# Tuning a nanobody against a phage head-tail adaptor

The starting design is a nanobody that meets its target, a putative SPP1-family phage head-tail adaptor, with all three CDR loops. Every structure and binding effect described here is inferred by computation, and none has been observed in an experiment.

Target sequence, possibly a single domain: MIDKKTRVKDAQMVYNKKITIQKKTTARNEEGIYIDTWMDYVSVYAYAKKLYGKEYFAAAVVNAQDSLKVYVRYISKLDSSKVDISTTNLRMIFENQTYDIKNIDDIGFENRTIEILVESQRGDAL

Starting nanobody: QVQLVESGGGLVQAGASLRLSCAASGSIDPIFIDAMGWYRQAPGKQRELVAAIMSASGETNYADSVKGRFTISRDRAKNMVYLQMNSLKPEDTAVYYCNFLTSYNDKPELSWGQGTQVTVSS

Computed backbone of the complex, before any changes:
């Protein structure tokens, strides 16, 4: 018998938020200096939710409420085992805000979902 | 709410090791578990944080009194959290409680186990 919680959580994962992942590109300017430039890498629809529990790691001060867990259906461009990407050369644009990517993982319980942990650079979030 | 069951407590001598385990019952989807932790309460004292771990990233935090001696870890697929306790001291004697922070419907809820006794004799 299929668990009702399993069916309810599947319905709650609505992939209706458009995100853009950008990748850092390094190029020389006219003076021979290397400059980092962010270029659009992939845009997908995602399920985004707040990340709770940051207070476990705060020594004294509660951080801004700008951390998200973002889920996308699997695509190979976001699979670090298949392409050369990392959390340091990727970032996320969502609702005109820039998010630092803290972790990207192809979570194994669904075998088809990528989990992205992000933090807003300005403290604004969903 | 999630039911949690701790195991692995007992009576040991100072310097010994114990490994605590905590399992969530039921079919909870790991993506809705944001954090897990271990707290302890000695007789006549308030419950205090021992260690916490963020479920997705694996980032950890420890009380100063246990740093270097205790290690928290988790198994996301099994909805389990562990506490490896090394170099135990009589001051570690307490009831140890696990907790899970869940976030169904973006509603954070904290669930506690019933606790497991750890006693360290000198």
């Amino acid at each position: 018998m299929i668990d009702k919680k399993t069916r309810v959580k599947d319905a709650q994962m609505v992939y209706n938020k458009k995100i853009t992942i950008q990748k850092k590109t390094t190029a020389r300017n006219e003076e021979g200096i290397y400059i980092d430039t962010w270029m659009d890498y992939v845009s997908v629809y995602a399920y985004a939710k707040k990340l709770y529990g940051k207070e476990y790691f705060a020594a004294a001060v509660v951080n801004a409420q700008d951390s998200l867990k973002v889920y996308v259906r699997y695509i190979s461009k976001l699979d670090s085992s298949k392409v050369d990407i990392s959390t340091t050369n990727l970032r996320m644009i969502f609702e005109n805000q820039t998010y630092d990517i803290k972790n990207i993982d192809d979570i194994g319980f669904e075998n088809r979902t990528i989990e992205i942990l992000v933090e807003s650079q300005r403290g604004d979030a969903l | 709410q999630v039911q949690l069951v701790e195991s692995g407590g007992g009576l040991v001598q100072a310097g010994a090791s114990l490994r605590l385990s905590c399992a969530a019952s039921g079919s909870i989807d790991p993506i809705f578990i944001d954090a897990m932790g271990w707290y302890r309460q000695a007789p006549g004292k308030q419950r205090e944080l021992v260690a916490a771990i963020m479920s997705a990233s694996g980032e950890t935090n420890y009380a100063d009194s246990v740093k270097g001696r205790f290690t928290i870890s988790r198994d996301r697929a099994k909805n389990m959290v562990y506490l490896q306790m090394n170099s135990l001291k009589p001051e570690d004697t307490a009831v140890y409680y696990c907790n899970f922070l869940t976030s169904y419907n973006d509603k954070p809820e904290l669930s506690w186990g019933q606790g497991t006794q750890v006693t360290v004799s000198s």

Numbering runs sequentially along each chain and follows no antibody scheme. In CDR1, Ile31 rests against target Met13 and Tyr71, while Asp34 forms salt bridges with target Lys49 and Lys69. CDR2 covers target Tyr56 and Phe57, and CDR3 gathers around target Tyr52. Framework Arg76 pairs with target Glu115.

Each variant carries one nanobody mutation and is compared with the parent sequence, meaning the best design so far.

## Asn105→Asp

Asn105→Asp in CDR3 leaves predicted binding about the same. Asparagine only grazes target Gln12 and aspartate has no lasting contact, so there is probably little to lose. The parent sequence stays.

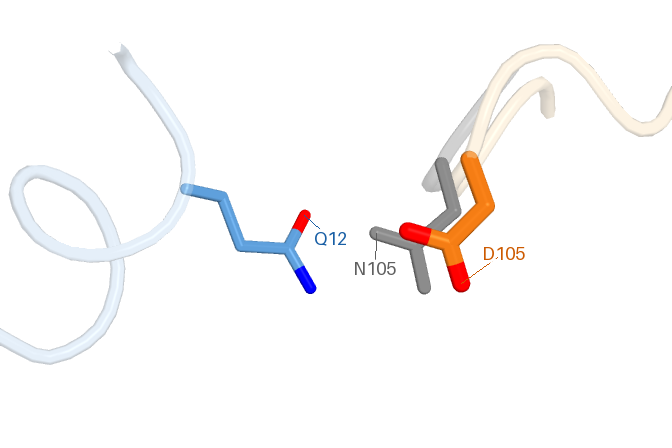
Asn105→Asp beside target Gln12, with the old side chain gray, the new one orange and target residues blue. Throughout, dashed lines are the polar contacts of just the one model drawn; the text goes by what most predictions agree on, which may be fewer bonds.

## Met54→Leu

Met54→Leu in CDR2 is predicted to impair binding severely. Methionine lies against target Leu51, Gly53 and Phe57, whereas the leucine variant cannot be placed reliably. Both are hydrophobic, so the site may need methionine's flexible, unbranched shape.

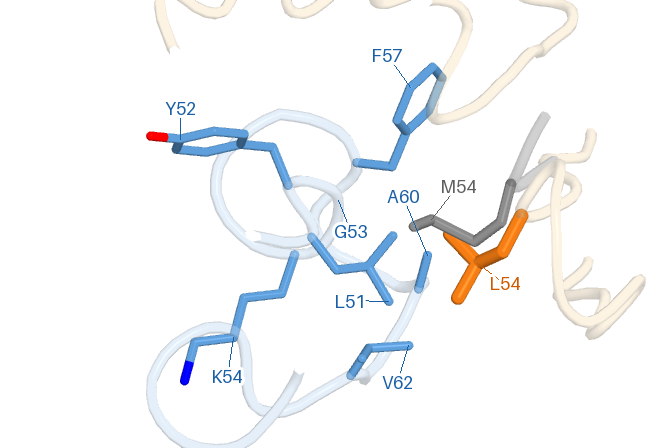
Met54→Leu with target Leu51, Gly53 and Phe57.

## Ser57→Gly

With Ser57→Gly in CDR2, the nanobody is more likely to bind, by the model. Serine brushes target Leu117, and glycine is only marginally in touch with that residue and target Asn103.

The larger changes lie elsewhere. Nanobody Ile31 gains target Tyr47, Ala56 moves from target Leu117 to Lys69, and Arg76 adds a salt bridge to target Asp105. In exchange, Ile31 loses its backbone hydrogen bond to target Lys69, and Asp34 its bridge to target Lys49. Glycine's backbone freedom may let the loop settle more comfortably. This variant becomes the parent sequence.

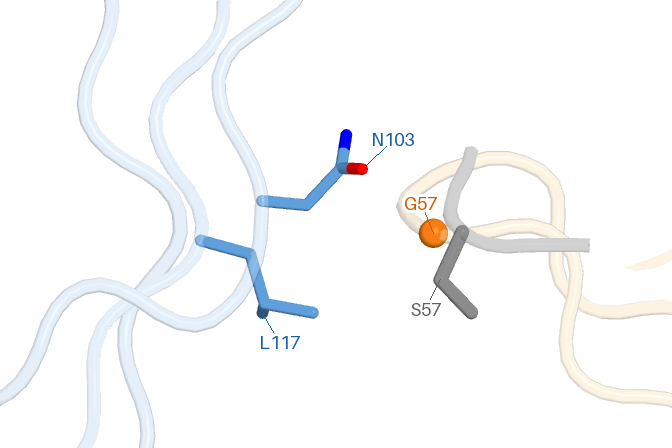
Ser57→Gly with target Asn103 and Leu117.

## Ser103→Asn

Ser103→Asn in CDR3 scores far below the parent sequence. Serine hydrogen-bonds to target Lys49 through both backbone and side chain, while sitting against target Tyr52. Asparagine keeps the backbone bond and the tyrosine contact, but its side chain bonds to the backbone of target Lys50. Nanobody Asp34 also loses its packing against that tyrosine, suggesting that the larger amide disturbs a close fit.

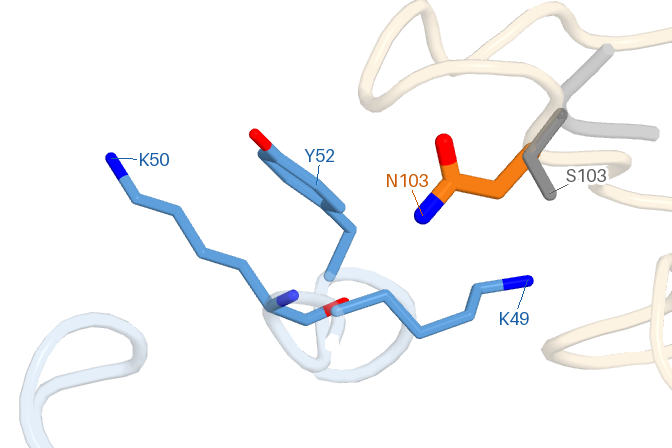
Ser103→Asn with target Lys49, Lys50 and Tyr52.

## Ala56→Gly

The model finds Ala56→Gly in CDR2 much less likely to bind. Alanine leans on target Lys69, while glycine makes a backbone hydrogen bond to target Asn103 in a shifted pose. CDR1 gains backbone bonds but loses packing at target Arg7, Met13 and Tyr47. The methyl may help seat the nanobody, or consecutive glycines may leave the loop too loose.

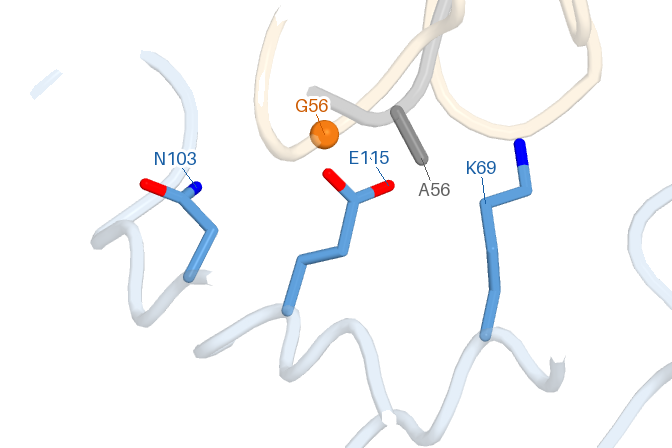
Ala56→Gly with target Lys69, Asn103 and Glu115.

## Ile28→Val

Ile28→Val in CDR1 scores level with the parent sequence and is not adopted. Isoleucine just reaches target Arg7 and Val8, and the shorter valine holds no contact. This edge of the interface seems to contribute little.

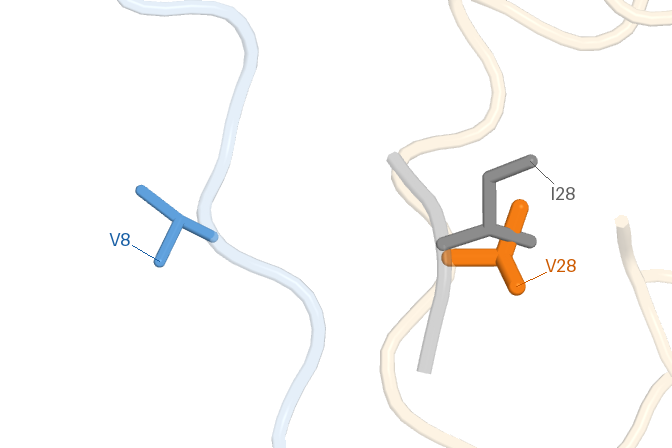
Ile28→Val beside target Val8.

## Pro108→Tyr

Predicted binding is impaired by Pro108→Tyr in CDR3. Either residue touches target Tyr52, so the larger ring finds no new partner. Nanobody Asp34 regains its salt bridge to target Lys49, but Asp106 loses its own, and Arg76 parts from target Asp105. Proline's rigidity may help shape the loop.

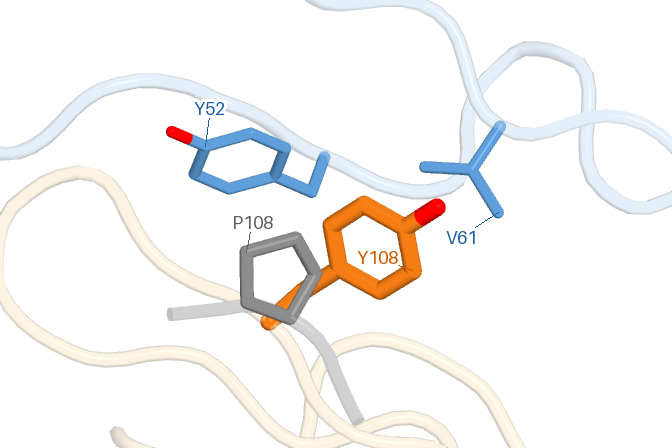
Pro108→Tyr with target Tyr52 and Val61.

## Asp29→Tyr

Asp29→Tyr in CDR1 makes no clear difference to predicted binding. Aspartate skims target Arg7, Val8 and Met13, whereas tyrosine lies against target Lys5 and Lys9. Nanobody Ile31 and Phe32 meanwhile lose target Tyr47 and Met13, respectively, so gains and losses may cancel. The parent sequence is unchanged.

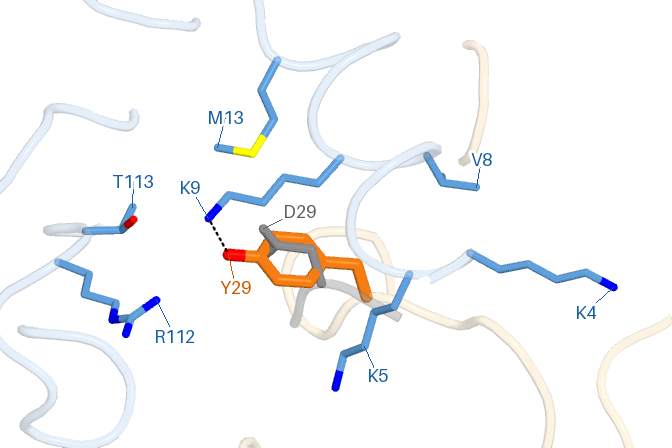
Asp29→Tyr with target Lys5, Val8, Lys9 and Met13.

## Ser27→Arg

With Ser27→Arg in CDR1, the nanobody is about as likely to bind, by the model. Serine touches target Arg7, while arginine finds no stable partner and may simply face solvent. The serine contact appears dispensable, though the mutation earns no place in the parent sequence.

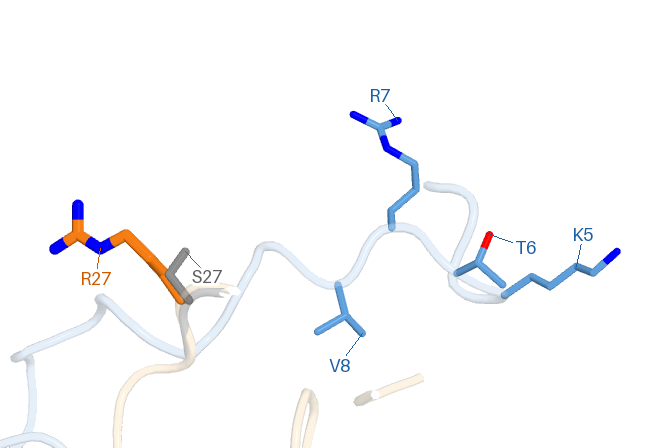
Ser27→Arg with target Lys5, Thr6, Arg7 and Val8.

## Asp29→Glu

Asp29→Glu scores below the parent sequence. Glutamate keeps the charge but loses aspartate's faint contacts, and the salt bridge to target Lys49 passes from nanobody Asp106 to Asp34. That exchange also occurs with tyrosine here, so the contacts do not clearly explain the decline.

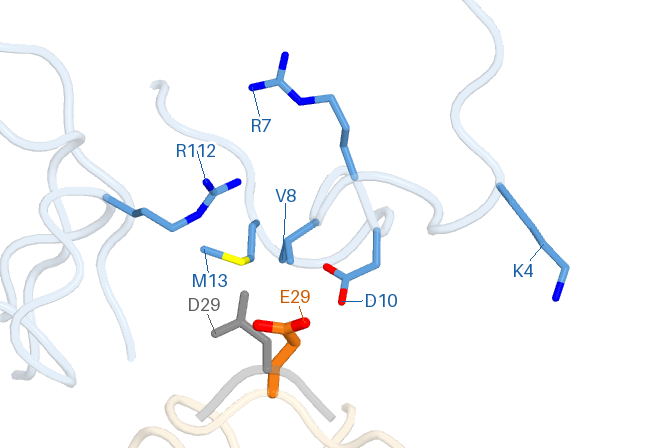
Asp29→Glu with target Arg7, Val8, Asp10 and Met13.

## Ser103→Ile

A large predicted loss of binding follows Ser103→Ile. Isoleucine still touches target Lys49 and Tyr52, but serine's hydrogen bonds are gone, as is the bridge from nanobody Asp106 to that lysine. A bulky hydrocarbon seems a poor substitute for a small hydroxyl beside a charged amine.

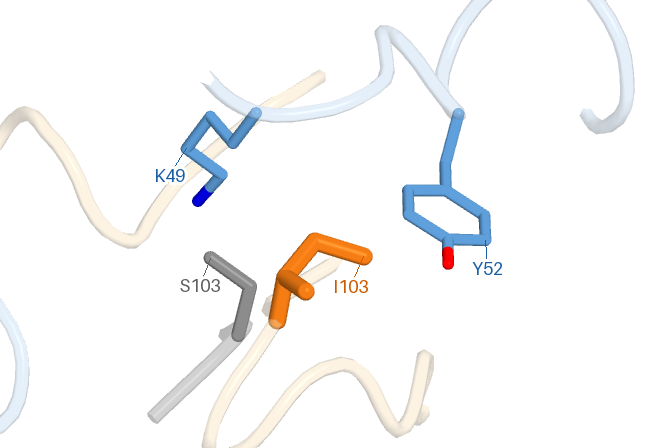
Ser103→Ile with target Lys49 and Tyr52.

## Phe32→Lys

Phe32→Lys in CDR1 makes the nanobody less likely to bind, by the model. Phenylalanine rests against target Asp10 and Met13, but lysine only grazes target Gln12. The pose shifts and nanobody Ile31 leaves target Tyr47. A flexible, charged chain probably cannot replace the ring's broad surface against methionine.

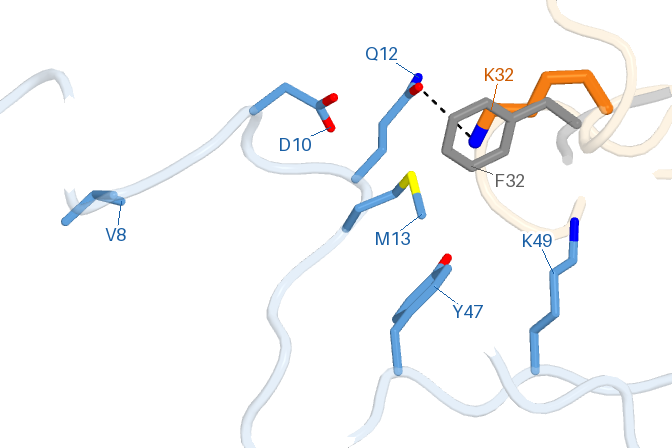
Phe32→Lys with target Asp10, Gln12, Met13 and Tyr47.

## Pro30→Gln

Pro30→Gln in CDR1 scores far below the parent sequence. Proline contacts target Arg7 and Ile107, and with glutamine the model finds no dependable arrangement. The ring may provide both a nonpolar surface and a backbone constraint that positions the following residues.

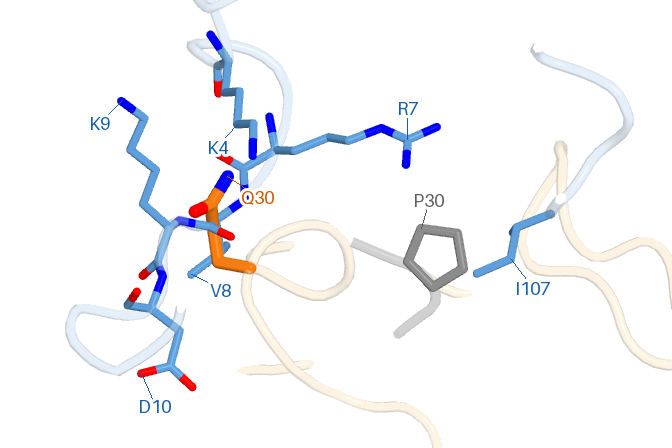
Pro30→Gln, with the variant overlaid on the earlier design's pose, near target Arg7 and Ile107.

## Ser103→Asp

Ser103→Asp is predicted to impair binding. Aspartate keeps the backbone bond to target Lys49 and the contact with Tyr52, and forms a salt bridge to the lysine. However, the pose shifts, and nanobody Asp106 loses its own bridge to that lysine and its backbone bond to the tyrosine. Charge pairing may explain the smaller penalty than with asparagine or isoleucine, but serine's compact hydroxyl seems to fit best.

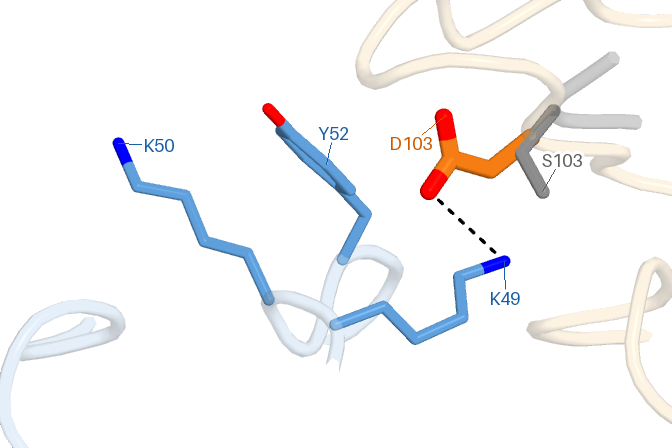
Ser103→Asp with target Lys49, Lys50 and Tyr52.

## Asp34→Thr

Binding is much less likely with Asp34→Thr in CDR1, by the model. Aspartate forms a salt bridge with target Lys69 and sits against target Tyr52, hydrogen-bonding to its backbone. The threonine variant has no reliable pose, plausibly because a neutral side chain cannot supply this charged anchor.

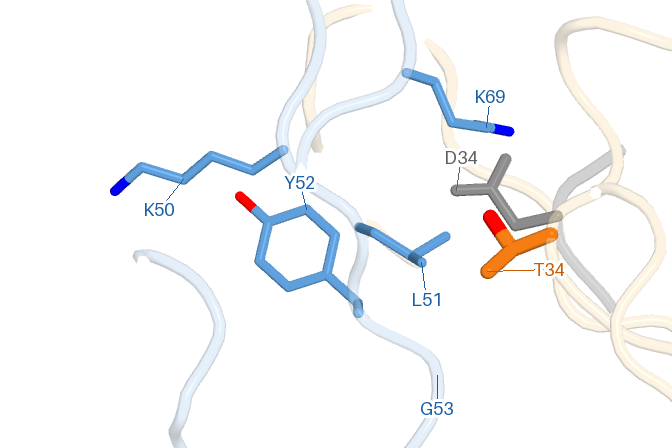
Asp34→Thr with target Leu51, Tyr52 and Lys69.

## Ala35→Val

Ala35→Val in CDR1 is predicted to improve binding. In the parent sequence, alanine only just reaches target Gly53, whereas valine fits against Gly53, Tyr56 and Phe57. Its extra methyl groups probably fill space beside the aromatic rings. That appears to outweigh lost contacts between nanobody Ser27, Met54 and Arg76 and target Arg7, Gly53 and Asp105, respectively. This variant becomes the parent sequence, retaining Gly57.

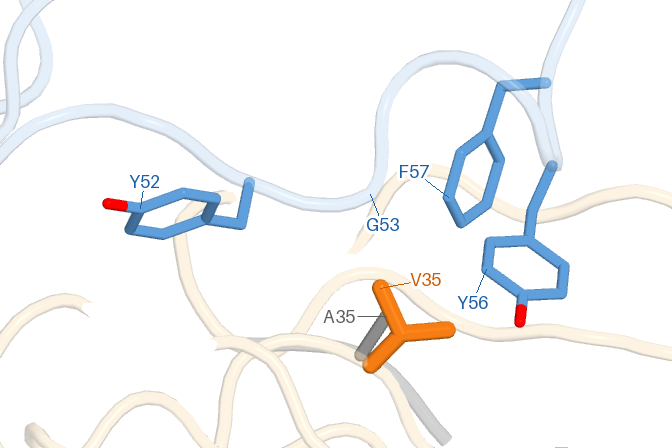
Ala35→Val with target Gly53, Tyr56 and Phe57.

## Asp34→Trp

Asp34→Trp scores far below the parent sequence. Tryptophan touches target Lys50, Leu51 and Lys69, but gives up aspartate's salt bridge and its contact with target Tyr52. The pose shifts, bringing nanobody Arg76 near the like-charged target Lys69 and pulling Pro30, Ile31 and Phe32 from target Ile107, Tyr47 and Met13. As with threonine, the missing carboxylate is a likely cause, here compounded by bulk.

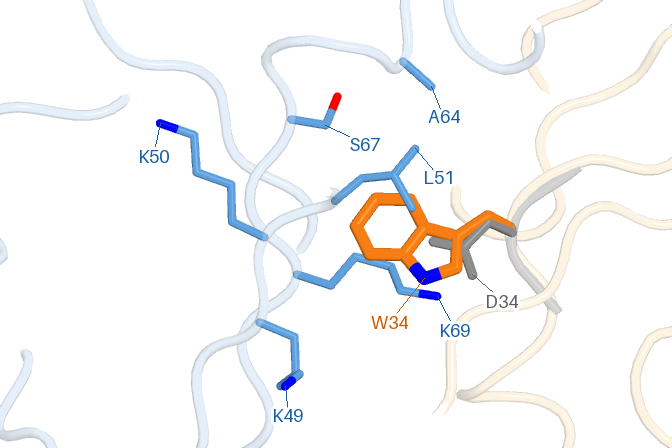
Asp34→Trp, with the old binder overlaid on the new pose, near target Lys50, Leu51 and Lys69.

## The resulting design

The best design carries Ser57→Gly and Ala35→Val. It scores far above the starting nanobody, although its modelled interface is only moderately certain.

Final nanobody: QVQLVESGGGLVQAGASLRLSCAASGSIDPIFIDVMGWYRQAPGKQRELVAAIMSAGGETNYADSVKGRFTISRDRAKNMVYLQMNSLKPEDTAVYYCNFLTSYNDKPELSWGQGTQVTVSS

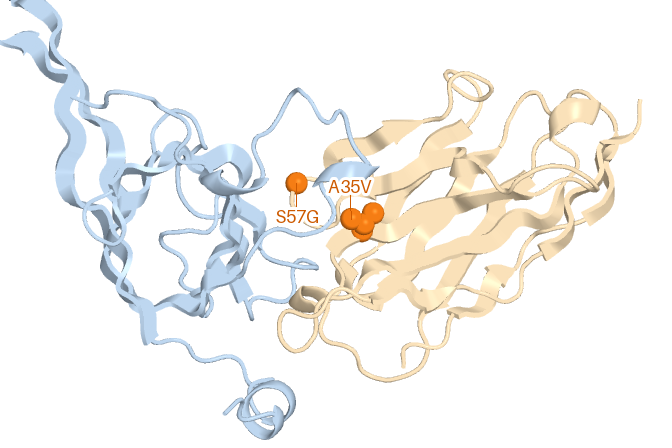
The whole final complex, with the target pale blue, the nanobody pale orange and the side chains changed from the start as orange spheres.

## What this target wants from a binder

The predictions favor closely fitted hydrophobic side chains at the target's Tyr56 and Phe57 patch, with valine at nanobody position 35 and methionine at 54. In CDR1, Pro30, Ile31 and Phe32 cover the nonpolar surface formed by target Ile107, Tyr47, Tyr71 and Met13, though Ile31 itself is untested.

The favored polar anchors are a small acid at nanobody position 34, facing target Lys69, and serine at 103, bonding to target Lys49. Both also touch target Tyr52, as does nanobody Pro108. Glycine is preferred at nanobody position 57, but alanine at 56.

The model argues against removing the acid at 34, enlarging Ser103, branching at 54, replacing either proline or putting lysine at 32. Peripheral nanobody positions 27, 28 and 105 tolerate the changes tried without gain, and 29 accepts tyrosine but fares worse with glutamate. A new contact is no guarantee of better predicted binding, especially when it displaces existing ones.